Designing a minibinder for a Nitrospinota pentapeptide repeat protein

The target is a pentapeptide repeat-containing protein from Nitrospinota, possibly just one domain of it: MSNTDSRTSKENSPSAAELKTILFKHKTWLETNGRDGEQANLKDCHLKGAVLLGADLRKANLEGAYLYGAYLKNANLENSNLRGANLRGANLRWTNLKNADMKNANLIRADFMQAEIKNTSLEGANLKMAEGLTPEQLASAHTDEKTILPA

The starting design is a helical minibinder of 70 residues: MGKITPAVREIAEMLLKLEELSEEEAEKAKKRILKLYDGLSEEEKKVDYELSIMPDEVVEKAVKKSEEED

In silico complex, binder last:
Amino acid sequence: MSNTDSRTSKENSPSAAELKTILFKHKTWLETNGRDGEQANLKDCHLKGAVLLGADLRKANLEGAYLYGAYLKNANLENSNLRGANLRGANLRWTNLKNADMKNANLIRADFMQAEIKNTSLEGANLKMAEGLTPEQLASAHTDEKTILPA
Amino acid sequence: MGKITPAVREIAEMLLKLEELSEEEAEKAKKRILKLYDGLSEEEKKVDYELSIMPDEVVEKAVKKSEEED
Repeated sequence: MSNTDSRTSKENSPSAAELKTILFKHKTWLETNGRDGEQANLKDCHLKGAVLLGADLRKANLEGAYLYGAYLKNANLENSNLRGANLRGANLRWTNLKNADMKNANLIRADFMQAEIKNTSLEGANLKMAEGLTPEQLASAHTDEKTILPA
Repeated sequence: MGKITPAVREIAEMLLKLEELSEEEAEKAKKRILKLYDGLSEEEKKVDYELSIMPDEVVEKAVKKSEEED
């Protein structure tokens, strides 16, 4: 058992160059209201430890993405789809997650210091040991009885 | 695109080499990148992201030009 985890797959493992292209097309897509470029589709992509500092990921599809330990500080994830994403240990400091869909996301040990989570969907999400979430932030998000709150 | 300052240039140079590094070296580089990033102004953070999504050849040219302007 080398450096792979139990969920490693060769499919959907974009290179750094491929990720740059996806993000560049997404920027164009956002700027042109969909007339040009292409909405980022990172569904089920393997992005362990990816460096996405300050990334503009508004409305991106990250459903089921493996973002374990990703560096998302200052990223804009407003209105993004993160349903079922694995964000265990991710750096989400100063992120904009307003209106993001994080239903059933794995957020164990994720760092939310200064993150904006207003209207974020957290139903079924696992926030065990997540850091930096205040009661006021959690009250501004959508949780349900399946949500595991920070301990 | 705004000015490529020395701090932004250092991050860009590290990102260009990241895939060539061992896992241990890459993790050390990422921590250094984060530390530099924390010290950037808002204008510098914008330039940092704009560079980060450009093709490597374009970034290399921009970085080299910025060194001549320091």

The site on the target has a helical part, including A16, K20, L23, F24 and K27, and a stretch of loops, including G49, V51, L53 to D56, Y71, K73 and N74. All structures and outcomes here are computed, not measured. Each variant is made from the best design so far, the parent, and compared with it. Replacements are always in the binder.

Binder Y37, in helix 2, rests against target L53 and N74 and hydrogen-bonds to the backbone of G54. Binder I53, in helix 3, lies against target L23, F24 and K27. Is predicted binding worse or better with Y37F and I53V together? Much worse, and the variant has no reliable placement on the target. Phenylalanine lacks the hydroxyl, and valine reaches less far into a hydrophobic patch. Either loss could matter, and this pair cannot separate them.

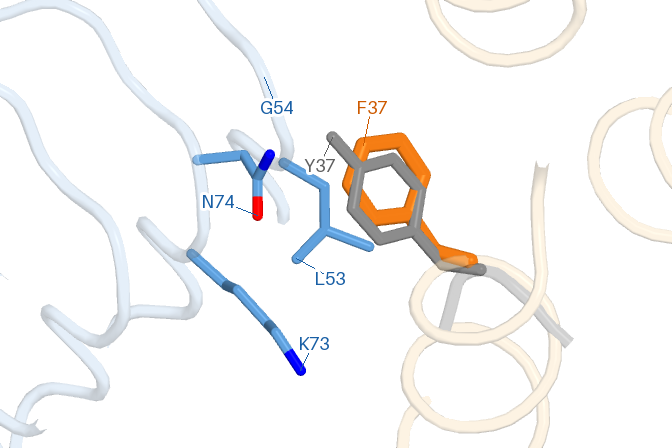
Y37F laid onto the parent's pose near target L53, G54, K73 and N74, with the old side chain gray, the new one orange and target residues blue. The close-ups each come from a single predicted structure, whose polar contacts are dashed; the text counts only contacts that most of the models share.

Binder K30, in helix 2, hydrogen-bonds to the backbone of target G49 and lies along V51 and Y71. Would dropping K30L from the panel mean missing a better binder? No, predicted binding falls sharply, and no dependable pose emerges. Leucine keeps some hydrocarbon surface but is shorter and has no amine, so the position probably needs lysine's slender reach and polar tip.

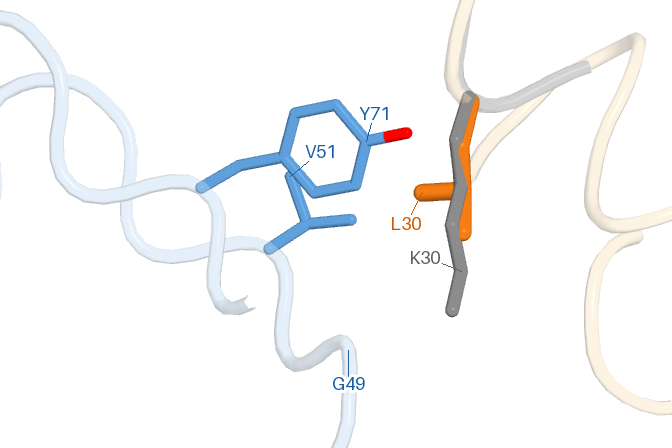
K30L laid onto the parent's pose, with target G49, V51 and Y71.

Binder D38, also in helix 2, forms a salt bridge with target K73. Where does the D38V variant stand relative to the parent? Far behind in predicted binding, with its position on the target uncertain. Valine cannot pair with a lysine's charge, and its branched shape is a modest fit for a helix. The missing salt bridge is the likelier cause.

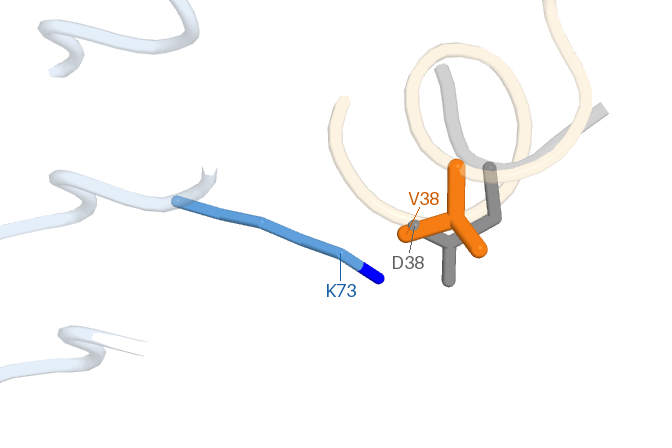
D38V laid onto the parent's pose, with target K73.

Y37K replaces the binder ring that covers target L53 and N74 and bonds to G54. Does predicted binding get worse or better? Much worse, with no trustworthy pose. This replacement is made alone, so position 37 itself matters. A flexible lysine probably cannot supply the broad surface of a ring, and it brings a positive charge near target K73.

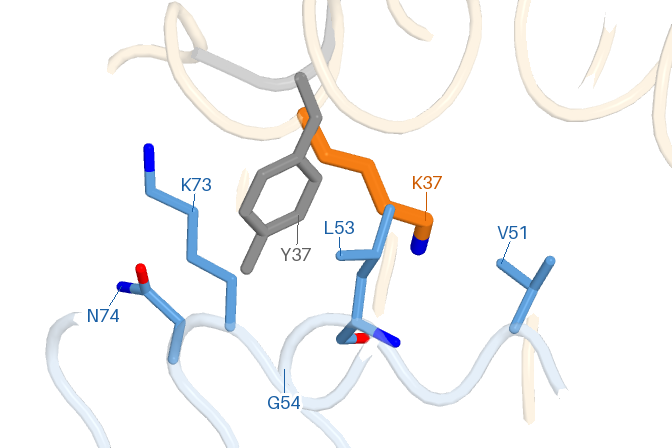
Y37K laid onto the parent's pose, with target V51, L53, G54, K73 and N74.

Binder E19, in helix 1, touches target A16 and hydrogen-bonds to its backbone, while binder Y37 sits on target L53 and N74. Would skipping the variant with E19T and Y37D mean missing a better binder? No, it is predicted to bind far worse and finds no settled placement. A small, charged aspartate seems a poor cover for L53, and threonine may fall short of A16. The blame cannot be divided between them.

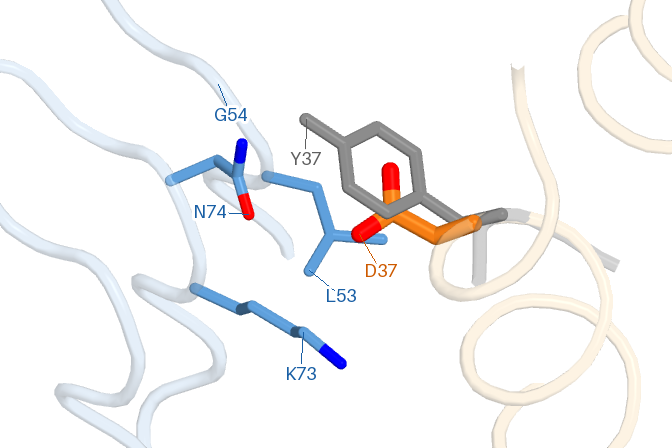
Y37D laid onto the parent's pose, with target L53, G54, K73 and N74.

D38Q puts a neutral amide in place of the binder aspartate that pairs with target K73. Where does this variant stand against the parent? Far behind in predicted binding, again without a reliable pose. Glutamine is polar and comfortable in a helix, yet it fails as valine does. Together they suggest that the negative charge is what counts opposite K73.

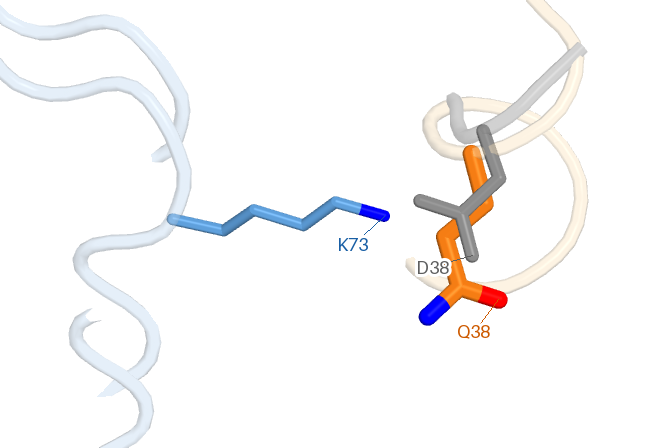
D38Q, with target K73.

Binder E67, near the end of helix 4, makes no lasting contact with the target. Is predicted binding worse or better with E67K? Better, and this variant becomes the parent. The new lysine has no lasting contact either, and the hydrogen bond from binder Y37 to target G54 disappears, so that bond seems dispensable. The contacts do not explain the gain, though the charge reversal might act within the binder.

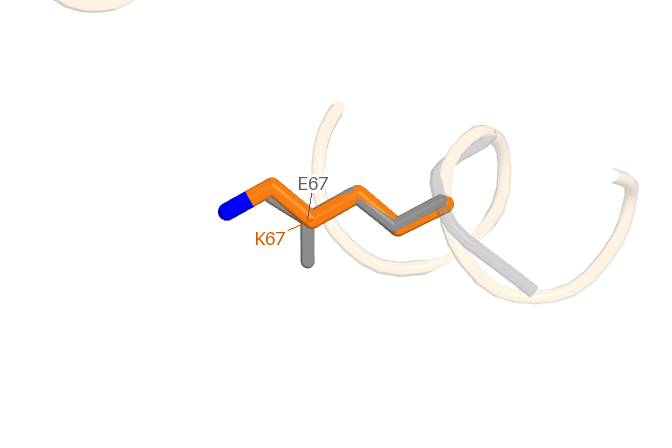
E67K, with no target residue close enough to be drawn.

Binder Y37 now simply rests on target L53 and N74, and binder E60, in helix 4, has no steady partner on the target. Would leaving out the variant with Y37W and E60R mean missing a better binder? No, predicted binding is about the same, and the parent stays. W37 keeps the old contacts and adds target K73, binder L34 now reaches target L53, and R60 stays free of the target. A large aromatic ring appears acceptable at 37, but extra contacts bring this pair no advantage.

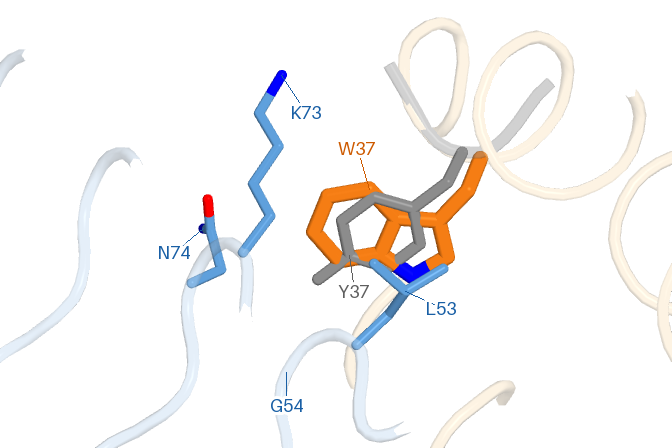
Y37W, with target L53, G54, K73 and N74.

Binder L34, in helix 2, leans on target Y71, and binder D56, in helix 4, forms a salt bridge with target K20. Where does the variant with L34V and D56E stand? Far behind the parent in predicted binding, with no dependable placement. Both replacements keep the chemical class but alter the length. Valine may fall short of Y71, or glutamate may misplace the charge facing K20, and neither is tested alone.

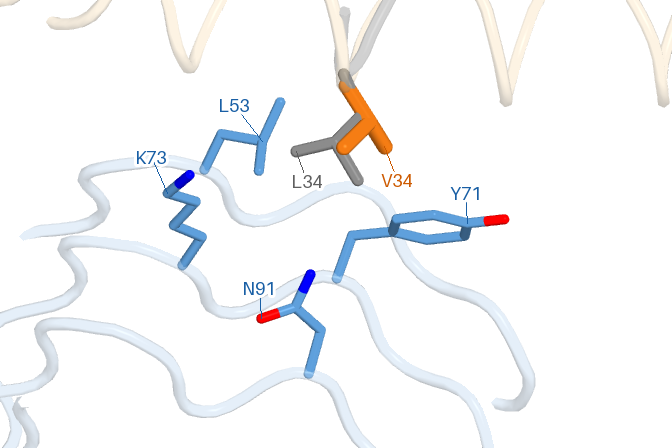
L34V laid onto the parent's pose, with target L53, Y71, K73 and N91.

Binder L15, in helix 1, makes a hydrophobic contact with target V51. Is predicted binding worse or better with L15F? Much worse, and the pose becomes uncertain. Phenylalanine is also hydrophobic, so shape is the likely trouble. A larger, rigid ring may crowd V51 or disturb the packing of the binder's own helices.

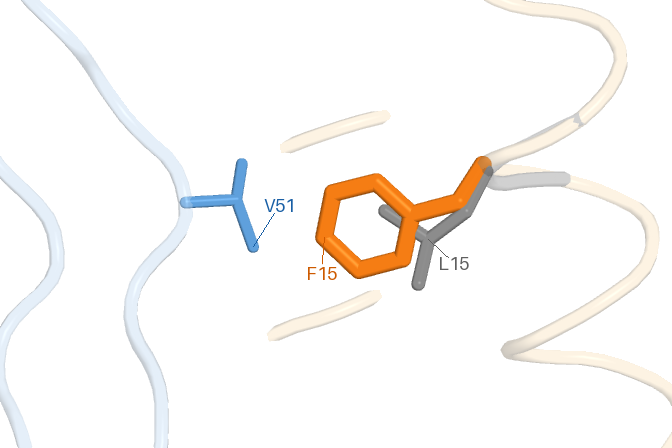
L15F laid onto the parent's pose, with target V51.

The next variant pairs Y37W, at the binder tyrosine lying on target L53 and N74, with K64E, at a helix 4 lysine that has no steady target contact. Would dropping it mean missing a better binder? No, predicted binding declines. As before, W37 adds target K73 and binder L34 gains target L53, while E64 holds no target residue. Since Y37W comes out level alongside E60R, the difference seems to lie in helix 4. K64E may hurt, or E60R may have offset a cost of tryptophan.

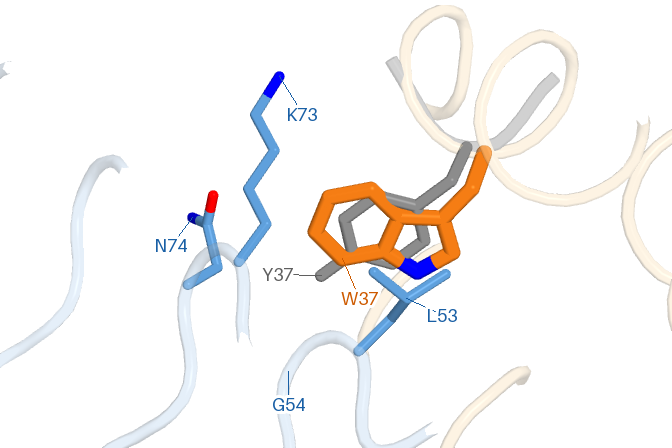
Y37W, with target L53, G54, K73 and N74.

Binder E27, in helix 2, only grazes target Y71, while binder Y49, in helix 3, lies across target G54, A55 and D56. Where do E27D and Y49N together leave the design? Far behind the parent in predicted binding, with no trustworthy pose. Glycine and alanine leave a shallow surface that suits a flat ring, and asparagine would cover much less of it. That makes Y49N the stronger suspect, though shortening E27 may contribute.

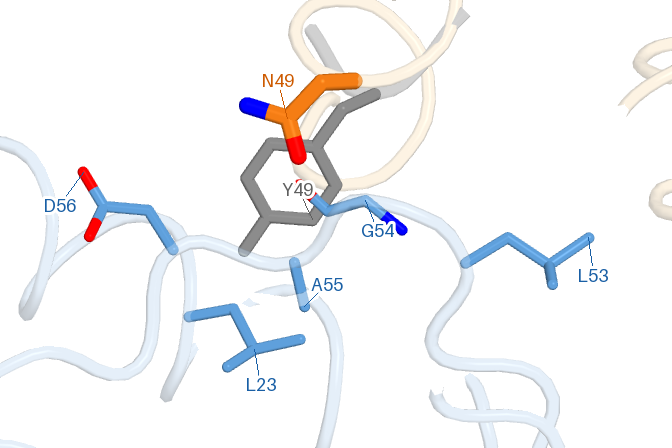
Y49N laid onto the parent's pose, with target L23, L53, G54, A55 and D56.

Binder K31, in helix 2, brushes target Y71, and binder D48, in helix 3, brushes target L53. Is predicted binding worse or better with K31R and D48T? Better, and both are carried into the new parent. R31 still only skims Y71, and T48 has no lasting target contact. Removing a charge from beside the hydrophobic L53 could help, as could arginine's broader tip, but the contacts give no clear explanation and neither replacement can claim the credit alone.

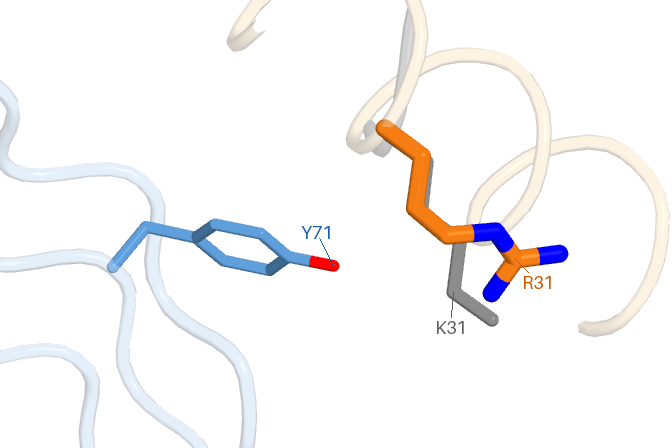
K31R, with target Y71.

Binder K30 still bonds to the backbone of target G49 and lies along V51 and Y71, and binder L34 now touches target Y71 and K73. Would passing over K30W with L34Y mean missing a better binder? No, predicted binding drops steeply. W30 touches target V51, L53 and Y71 but loses the bond to G49, and Y34 trades Y71 for L53 while keeping K73. Binder E50 gains contact with target K27, but binder E27 loses a hydrogen bond that it makes to target Y71 in the parent. The added bulk apparently cannot make up for the lost polar contacts, which agrees with K30L, though L34Y may share the blame.

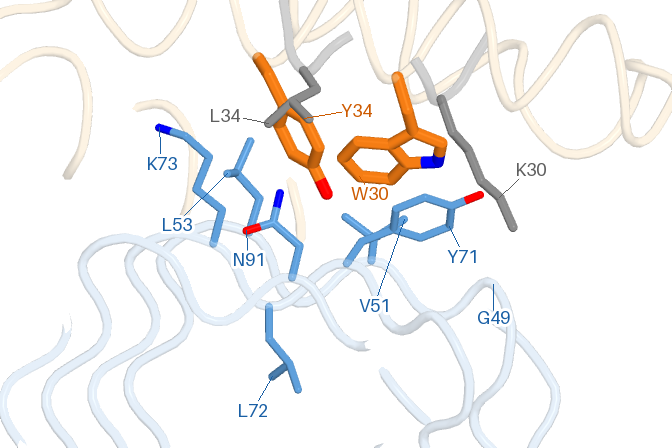
K30W and L34Y, with target G49, V51, L53, Y71, K73 and N91.

Binder E50, in helix 3, is only in glancing contact with target K27. Where does E50T stand relative to the parent? Level in predicted binding, so it is not carried forward. Threonine touches K27 just as lightly. A glutamate near a lysine need not form a useful salt bridge, and this one seems to contribute little.

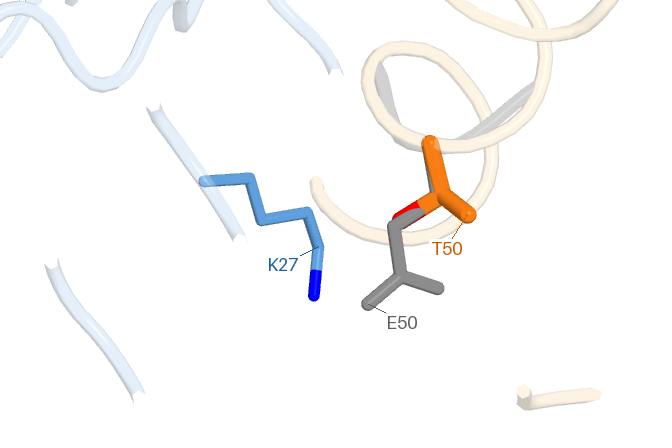
E50T, with target K27.

Binder S41, in the loop after helix 2, has no regular contact with the target. Is predicted binding worse or better with S41N? Neither, it is about the same, and the parent stays. Asparagine finds no target partner either, as might be expected when one small polar residue replaces another outside the interface.

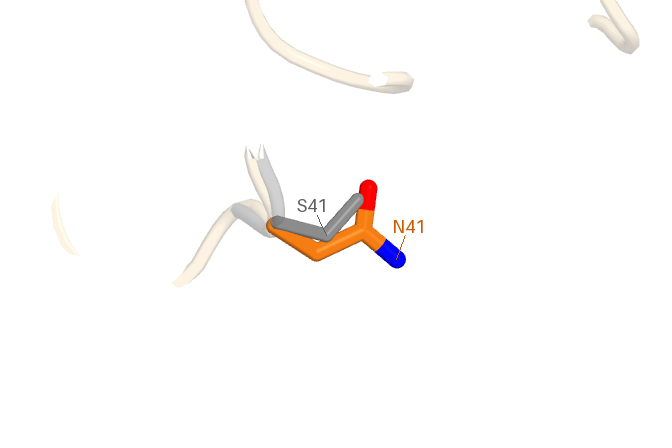
S41N, with no target residue close enough to be drawn.

Binder E68, at the end of helix 4, has no steady hold on the target. Would dropping E68G mean missing a better binder? No, it is predicted to bind about as well, and the parent is kept. G68 also stays clear of the target. Glycine tends to loosen a helix, but that probably matters little so near the end of the chain.

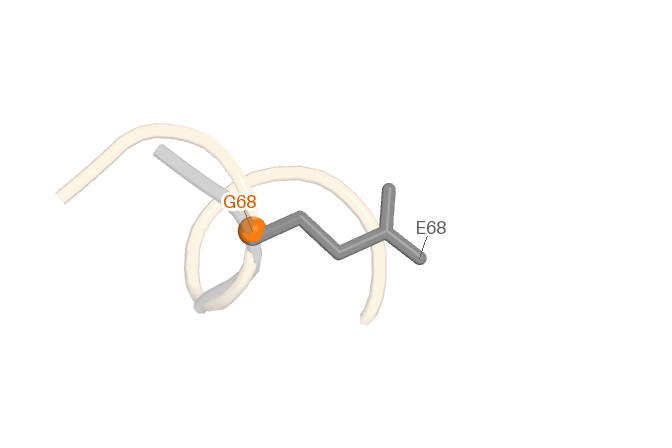
E68G, with no target residue close enough to be drawn.

The best design overall carries K31R, D48T and E67K. It has a confidently modelled interface and is predicted to bind far better than the start: MGKITPAVREIAEMLLKLEELSEEEAEKAKRRILKLYDGLSEEEKKVTYELSIMPDEVVEKAVKKSKEED

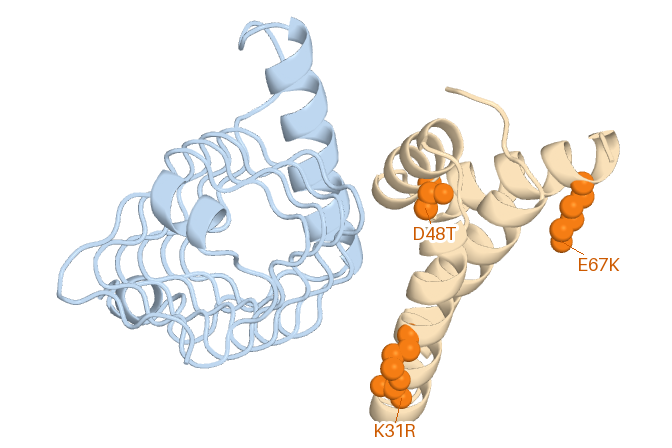
The whole final complex, with the target pale blue, the binder pale orange and the side chains that differ from the start as orange spheres.

Against this target, the predictions favor keeping the central contacts intact. Single replacements give the clearest evidence. Binder position 15 prefers leucine to a larger ring against target V51, position 30 a long lysine reaching the G49 backbone, and position 38 a negative charge opposite K73. Position 37 appears to want a large aromatic over target L53 and N74, with tyrosine the safest choice and tryptophan possible.

Evidence from paired replacements is less direct. It favors keeping binder L34 on target Y71 and K73, Y49 on the G54 to D56 loop, I53 on the L23, F24 and K27 patch, and binder D56 paired with target K20. Binder E19 at target A16 and E27 at Y71 are also best kept, and the backbone of binder M54 adds a hydrogen bond to target K20.

The predictions disfavor neutralizing D38, putting a charged residue at 37, and adding bulk at the expense of hydrogen bonds. Even conservative replacements look risky in the center. The predicted gains come from the rim and beyond, with R31 and T48 together and K67 alone, while positions 41, 50 and 68 tolerate the replacements tried without benefit.